Q: The target is an ATP synthase alpha subunit C-terminal domain-containing protein from leotiomyceta.

Target sequence: MAVSDMVPLIFAGVNGLLDTIPVNKILSWEADLLAHLKSSHPEIQQTIEKEGQVSKETEAKLKETIVAFNKSFSA

Starting nanobody, numbered sequentially: QVQLQESGGGLVQPGGSLRLSCAASGSVSDIFAMGWYRQAPGKQRELVAAISSNGITLYADSVKGRFTISRDNAKNTVYLQMNSLKPEDTAVYYCTAYIREYGKTYWGQGTQVTVSS

Folding the sequences together gives this model.
């Protein structure tokens, strides 16, 4: 698993963004989020891979993207 | 039934160093990620650093190069080495742990770090 894949998952976990996701859906959530990022928000992963850090702008975008994704994932 | 206990906070002069520790106890087996957030008075809580069980790290740009996160998986403990401290680093520092088996994020009660001359 690449750094650009792990960082969003680590971020979501430590931010408490997974607390509303059923435990038995966590693995599918991870796969679906990563597919969503690659298809709809590839700039987030590209920036993480290129810079090796999370700027305030990237952090805000990542949180916003995951929160929105969680609404559609849970619906 | 997971408890996080922070330690290592205190008062330090600008340019000084502190090392924070956070131990997870209770029904823990594998902690996917551990990390640190901080909150200054009147400000929103912000990410400082996080580390996965296999050592992948993530830092806020404001602390990269000055702070180093590490963990001891055998002790379920995360550390934050804080160097070159500045007054703007003053905050309550909260430990966090994400346990994938429980699908849940746990938080400590926080430890105060004050950087002042």
């Amino acid at each position: 698993m690449a750094v650009s894949d792990m960082v969003p998952l680590i971020f979501a976990g430590v931010n408490g963004l997974l607390d509303t996701i059923p435990v038995n859906k966590i693995l599918s959530w991870e796969a679906d989020l990563l597919a969503h990022l690659k298809s709809s928000h590839p700039e987030i992963q590209q920036t993480i891979e290129k810079e090796g850090q999370v700027s305030k702008e990237t952090e805000a975008k990542l949180k916003e993207t995951i929160v929105a994704f969680n609404k559609s994932f849970s619906a | 039934q997971v408890q996080l206990q922070e330690s290592g906070g205190g008062l330090v002069q600008p340019g000084g160093s502190l090392r924070l520790s956070c131990a997870a106890s209770g029904s823990v087996s594998d902690i996917f990620a551990m990390g640190w957030y901080r909150q200054a008075p009147g400000k929103q809580r912000e990410l400082v650093a996080a580390i996965s069980s296999n050592g992948i790290t993530l830092y806020a740009d404001s602390v990269k190069g000055r702070f180093t996160i590490s963990r001891d998986n055998a002790k379920n403990t995360v550390y934050l080495q804080m160097n070159s401290l500045k007054p703007e680093d003053t905050a309550v520092y909260y430990c966090t742990a994400y346990i994938r088996e429980y699908g849940k994020t746990y938080w400590g009660q926080g430890t105060q770090v004050t950087v002042s001359s």

A: All structures and mutation effects here are computed predictions, not measurements.

Q: The nanobody's CDR2 residue Ile56 rests against the target's Val3, Met6 and Ile10. What does Ile56Phe do?

A: Predicted affinity is about the same, so the starting design remains the incumbent. The ring engages only Met6, and the binder's Leu58 loses target Phe11. The extra bulk apparently brings no net benefit here.

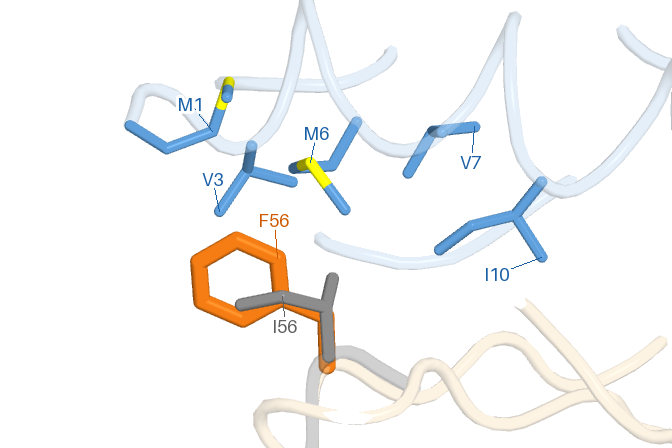
Ile56Phe near Val3, Met6, Val7 and Ile10, with the old side chain gray, the new one orange and target residues blue. Throughout, dashed lines are the polar contacts of just the one model drawn; the text goes by what most predictions agree on, which may be fewer bonds.

Q: Leu58 touches target Val7, Phe11 and Val54. In CDR3, Tyr98 lies against target Gly13 and Leu18, while Thr105 contacts Val14 and Gly16 and hydrogen-bonds to Gly13 and Asp19. What about Leu58Ile/Tyr98Lys/Thr105Val?

A: This variant is predicted to weaken binding greatly, and no reliable complex emerges. Putting a charge on a nonpolar patch or removing threonine's hydroxyl could be costly, but the three effects cannot be separated.

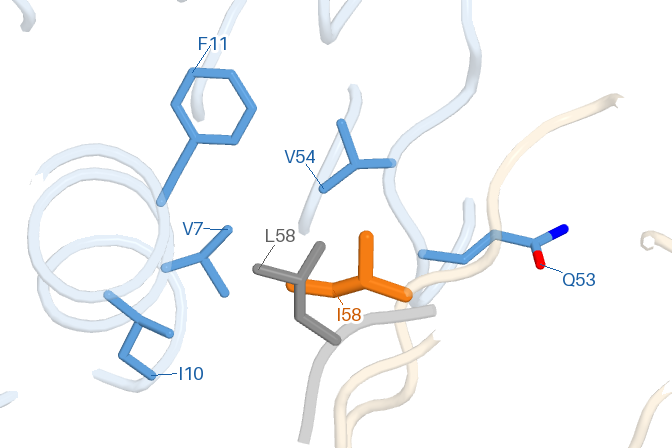
Leu58Ile beside target Val7, Ile10, Phe11 and Val54.

Q: Gly103 grazes target Leu18, Asp19, Val23 and Ile26. What if it changes along with Thr105, in Gly103Ser/Thr105Ser?

A: Predicted affinity hardly moves. Ser103 hydrogen-bonds to the target backbone at Leu18 and Ile21 and touches Val23. Ser105 bonds to Asp19 but gives up Gly13, Val14 and Gly16, so gains and losses may cancel.

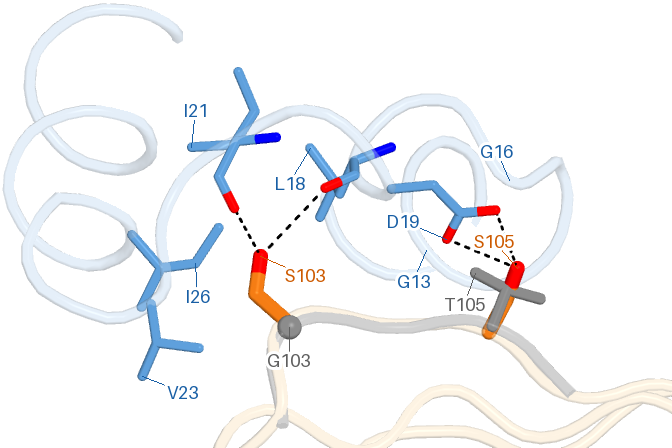
Gly103Ser/Thr105Ser among target Gly13, Leu18, Asp19, Ile21 and Val23.

Q: Asn54 in CDR2 only brushes target Met6. How does Asn54Tyr fare?

A: Predicted binding is essentially unchanged. The ring settles against Met6, but the binder's Leu58 loses target Phe11, possibly offsetting the gain.

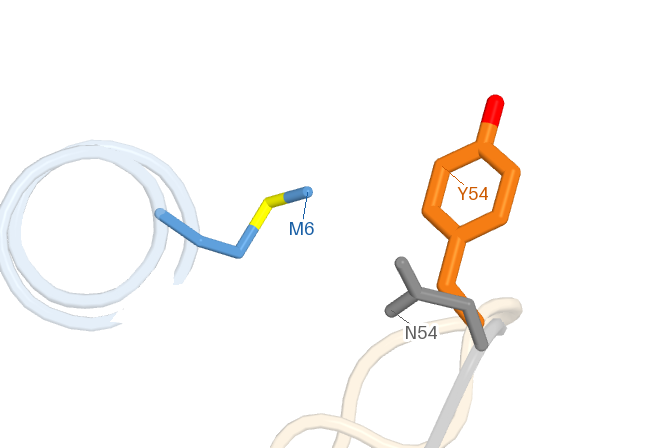
Asn54Tyr beside target Met6.

Q: And Asn54Asp/Ile56Val/Gly103Asn, changing both CDR2 residues near target Met6 and the glycine near Val23?

A: Predicted affinity stays level. Asp54 remains peripheral, and the shorter Val56 loses target Val3. Asn103 bonds to the target backbone at Leu18 and Ile21 and touches Val23 and Ile26. The binder's Lys64 gains a bond to target Glu51, while Thr105 loses its bond to Asp19. These exchanges seem to balance.

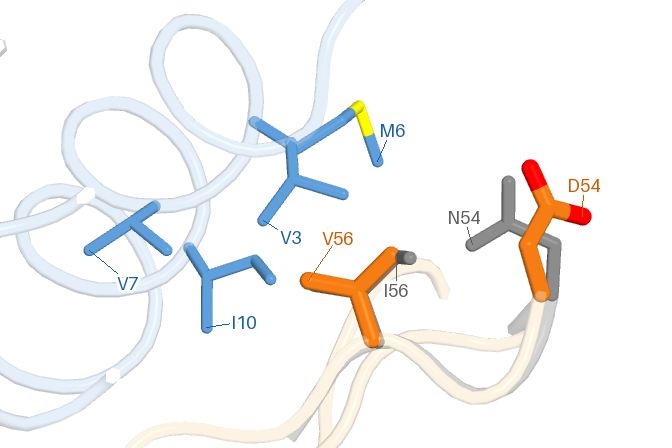
Asn54Asp and Ile56Val near target Val3, Met6, Val7 and Ile10.

Q: Leu58 sits among target Val7, Phe11 and Val54. What happens with Leu58Tyr?

A: Predicted affinity is lower. Tyr58 touches Val3, Val7 and Val54, but not Phe11. The binder's Tyr59 and Asp61 lose their backbone bonds to target Val54, and Lys64 loses its bond to Gly52. Accommodating the hydroxyl in this nonpolar site may shift the binder off that loop.

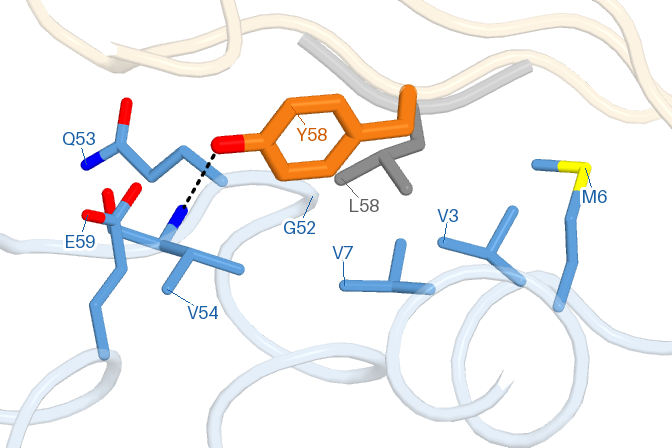
Leu58Tyr near target Val3, Val7 and Val54, with the old binder laid onto the new pose.

Q: Thr96, at the base of CDR3, makes slight contact with target Val14. What does Thr96Leu do?

A: It is predicted to weaken binding. Leucine presses against Val14, but the binder's Ile56 loses target Ile10, and Tyr59 and Asp61 lose their backbone bonds to Val54. The larger side chain probably nudges the partners out of alignment.

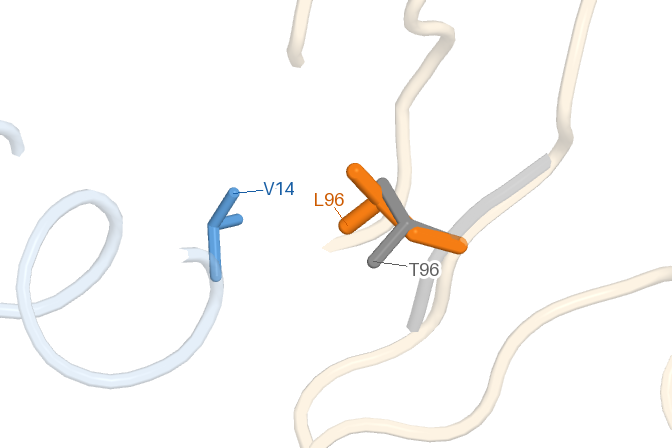
Thr96Leu beside target Val14, with the old binder laid onto the new pose.

Q: Tyr102 in CDR3 skims target Val23. What about Tyr102Leu?

A: Predicted affinity is higher, and this variant becomes the incumbent. Leucine also just skims Val23, so local contacts do not explain the gain. In the framework, Leu47 adds a backbone bond to target Glu59 and Trp107 meets Asn15, suggesting subtly different seating.

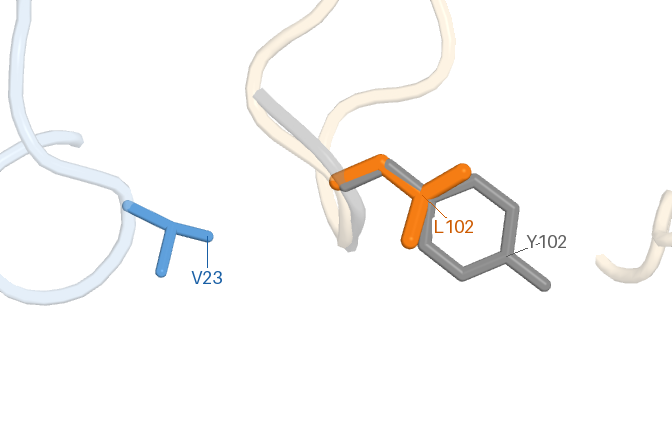
Tyr102Leu beside target Val23.

Q: Leu102 and Gly103 both lie loosely by target Val23, the glycine also by Leu18 and Asp19. How does Leu102Val/Gly103Phe compare?

A: Predicted affinity is much lower. Val102 stays peripheral, while Phe103 contacts target Ile21, Pro22, Val23 and Ile26. The binder's Lys64 gains a bond to target Glu51, but Thr96 loses a bond to Val14's backbone and Trp107 leaves Asn15. The ring may wedge CDR3 away, though the valine could contribute.

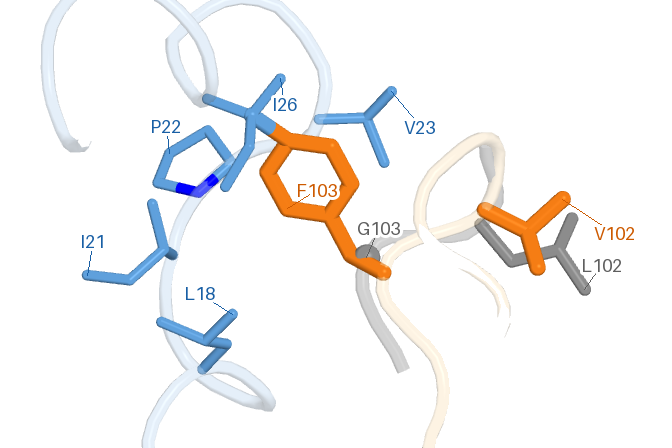
Leu102Val/Gly103Phe near target Ile21, Pro22, Val23 and Ile26.

Q: In the incumbent, Ile56 touches target Val3, Met6 and Ile10, Leu58 touches Val7, Ile10 and Val54, and Gly103 is still loosely engaged. What does Ile56Phe/Leu58Phe/Gly103Thr give?

A: It is predicted to strengthen binding greatly and takes over as incumbent. Both rings keep those contacts, with Phe56 adding Val7 and Phe58 adding Phe11. Thr103 bonds to target Ile21's backbone and touches Val23 and Ile26. The binder's Leu47 gains target Val54 and Arg100 gains Ile26, although Phe32 loses Met6, Leu9 and Ile10, and Arg45 approaches the like-charged target Lys63.

Fuller coverage of the hydrophobic helix plausibly helps, and Phe58 lacks tyrosine's hydroxyl. Still, Ile56Phe alone was neutral earlier, and no single mutation can take the credit.

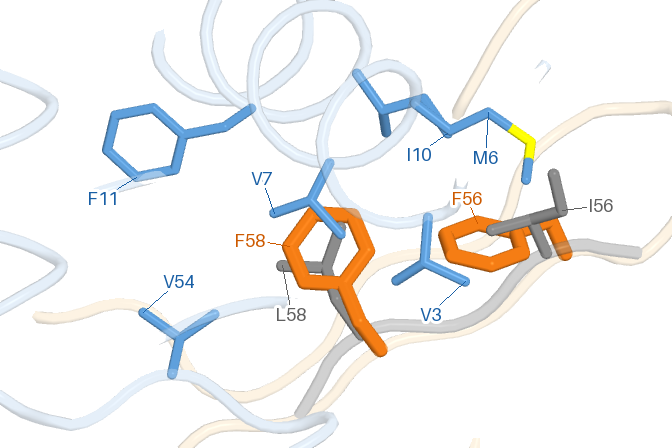
Ile56Phe and Leu58Phe against target Val3, Met6, Val7, Ile10, Phe11 and Val54.

Q: Thr103 now bonds to target Ile21, Lys104 grazes Asp19, and Thr105 bonds to Gly13 and Asp19. What about Thr103Ser/Lys104Arg/Thr105Ser?

A: Predicted affinity falls sharply, with no dependable binding arrangement. Both serines were tolerated in the starting design, which casts suspicion on the arginine, but the threonine methyl groups may matter more in this background.

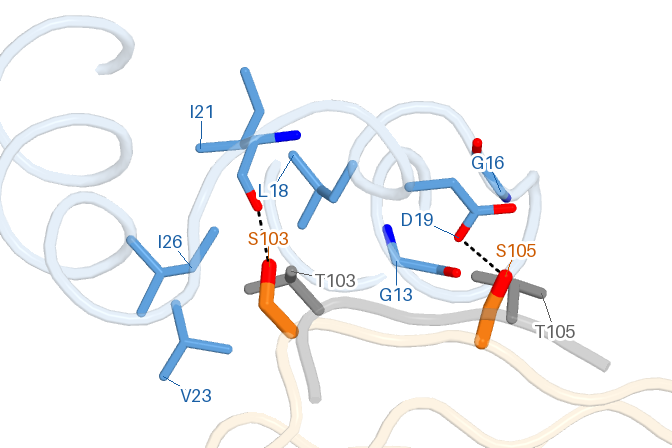
Thr103Ser and Thr105Ser near target Gly13, Asp19, Ile21 and Val23.

Q: Met34 in CDR1 scarcely reaches target Val14, and Asn54 now has no consistent partner. What does Met34Tyr/Asn54Tyr do?

A: Predicted affinity is higher, making this the incumbent. Tyr54 lies against target Met6, while Tyr34 remains marginal to Val14. The binder's Arg45 moves away from target Lys63, and Ala50 loses Val14. Covering Met6 and easing repulsion may help, but Asn54Tyr alone was neutral earlier, so the credit stays with the pair.

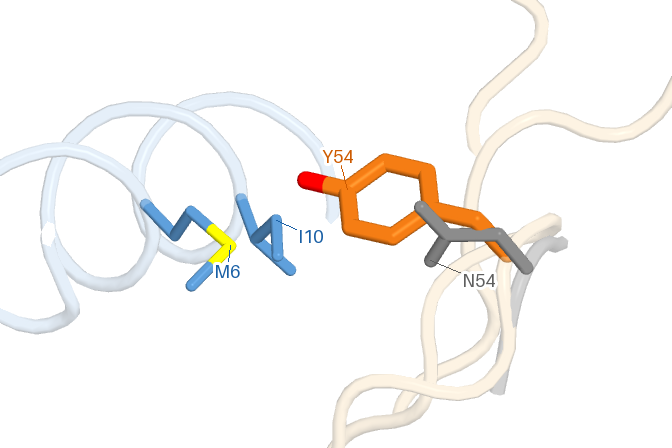
Asn54Tyr near target Met6 and Ile10.

Q: With Tyr34 at the edge of target Val14, and Thr103 against Ile21, Val23 and Ile26, how does Tyr34Phe/Thr103His fare?

A: It is predicted to weaken binding severely, leaving no trustworthy pose. Histidine may be too bulky at 103, echoing the Phe103 variant, but neither ring was introduced alone.

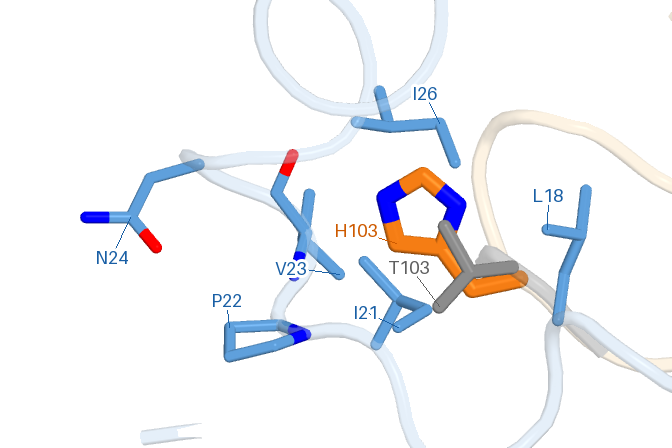
Thr103His near target Leu18, Ile21, Val23 and Ile26.

Q: Tyr98 still covers target Gly13 and Leu18. What happens with Tyr98Ala?

A: Predicted affinity is far lower, and the complex becomes uncertain. Glycine leaves room on a helix for a flat ring, a space alanine probably cannot fill.

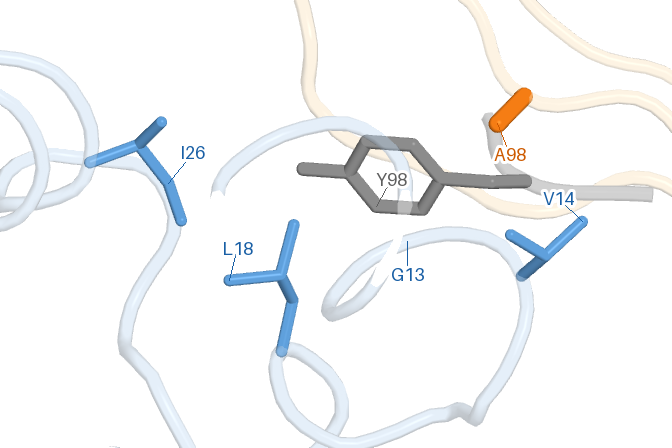
Tyr98Ala near target Gly13, Val14 and Leu18.

Q: What about Tyr98Asn, a polar side chain over the same Gly13 and Leu18?

A: This too is predicted to weaken binding greatly, without a credible pose. A small amide seems a poor substitute for the ring's broad surface.

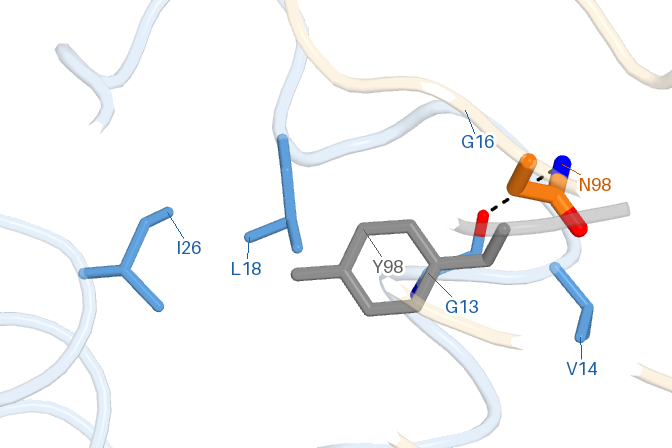
Tyr98Asn near target Gly13, Gly16 and Leu18.

Q: And Tyr98Val, a hydrophobic side chain at that patch?

A: Predicted affinity is again much lower, with no settled placement. Hydrophobicity alone appears insufficient, so tyrosine's reach and shape probably matter.

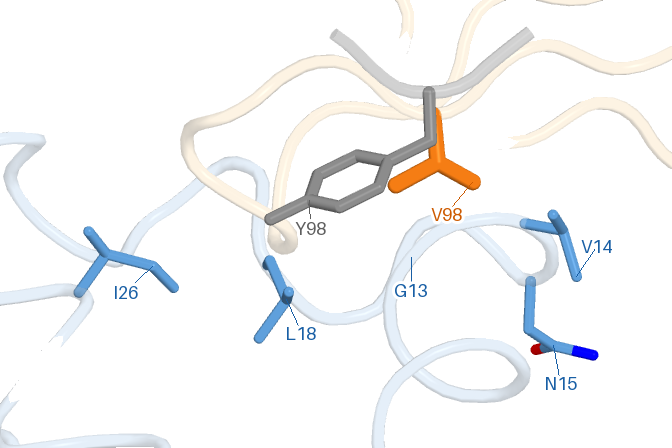
Tyr98Val near target Gly13, Val14 and Leu18, with the variant laid onto the earlier design's pose.

Q: Which design comes out best overall?

A: The incumbent carrying Met34Tyr/Asn54Tyr/Ile56Phe/Leu58Phe/Tyr102Leu/Gly103Thr. Its interface is confidently modelled, and its predicted affinity is far above the starting design's.

Final sequence: QVQLQESGGGLVQPGGSLRLSCAASGSVSDIFAYGWYRQAPGKQRELVAAISSYGFTFYADSVKGRFTISRDNAKNTVYLQMNSLKPEDTAVYYCTAYIRELTKTYWGQGTQVTVSS

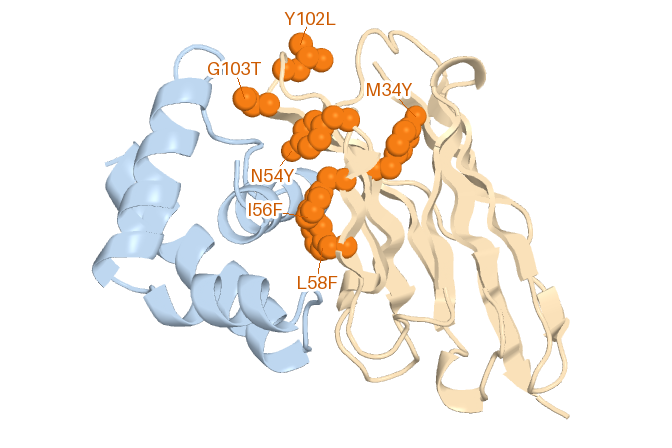
The final complex, with the target pale blue, the binder pale orange and side chains that differ from the start as orange spheres.

Q: What does this target want from a binder?

A: The predictions favor hydrophobic coverage of the target helix from Val3 to Phe11, supplied by the binder's Tyr54, Phe56 and Phe58 together. In CDR3, they favor Tyr98 over target Gly13 and Leu18, compact threonines at 96, 103 and 105 bonding to the target backbone, and leucine over tyrosine at 102.

Polar contacts complete the modelled interface. The binder's Tyr59 and Asp61 pair with target Val54's backbone, Tyr37 bonds to Asn15, and Arg100 and Glu46 form salt bridges with target Glu30 and Lys56, respectively.

The predictions argue against smaller residues at binder position 98, leucine at 96, tyrosine at 58 and, less certainly, rings at 103. Added bulk appears useful only when the surrounding backbone hydrogen bonds survive.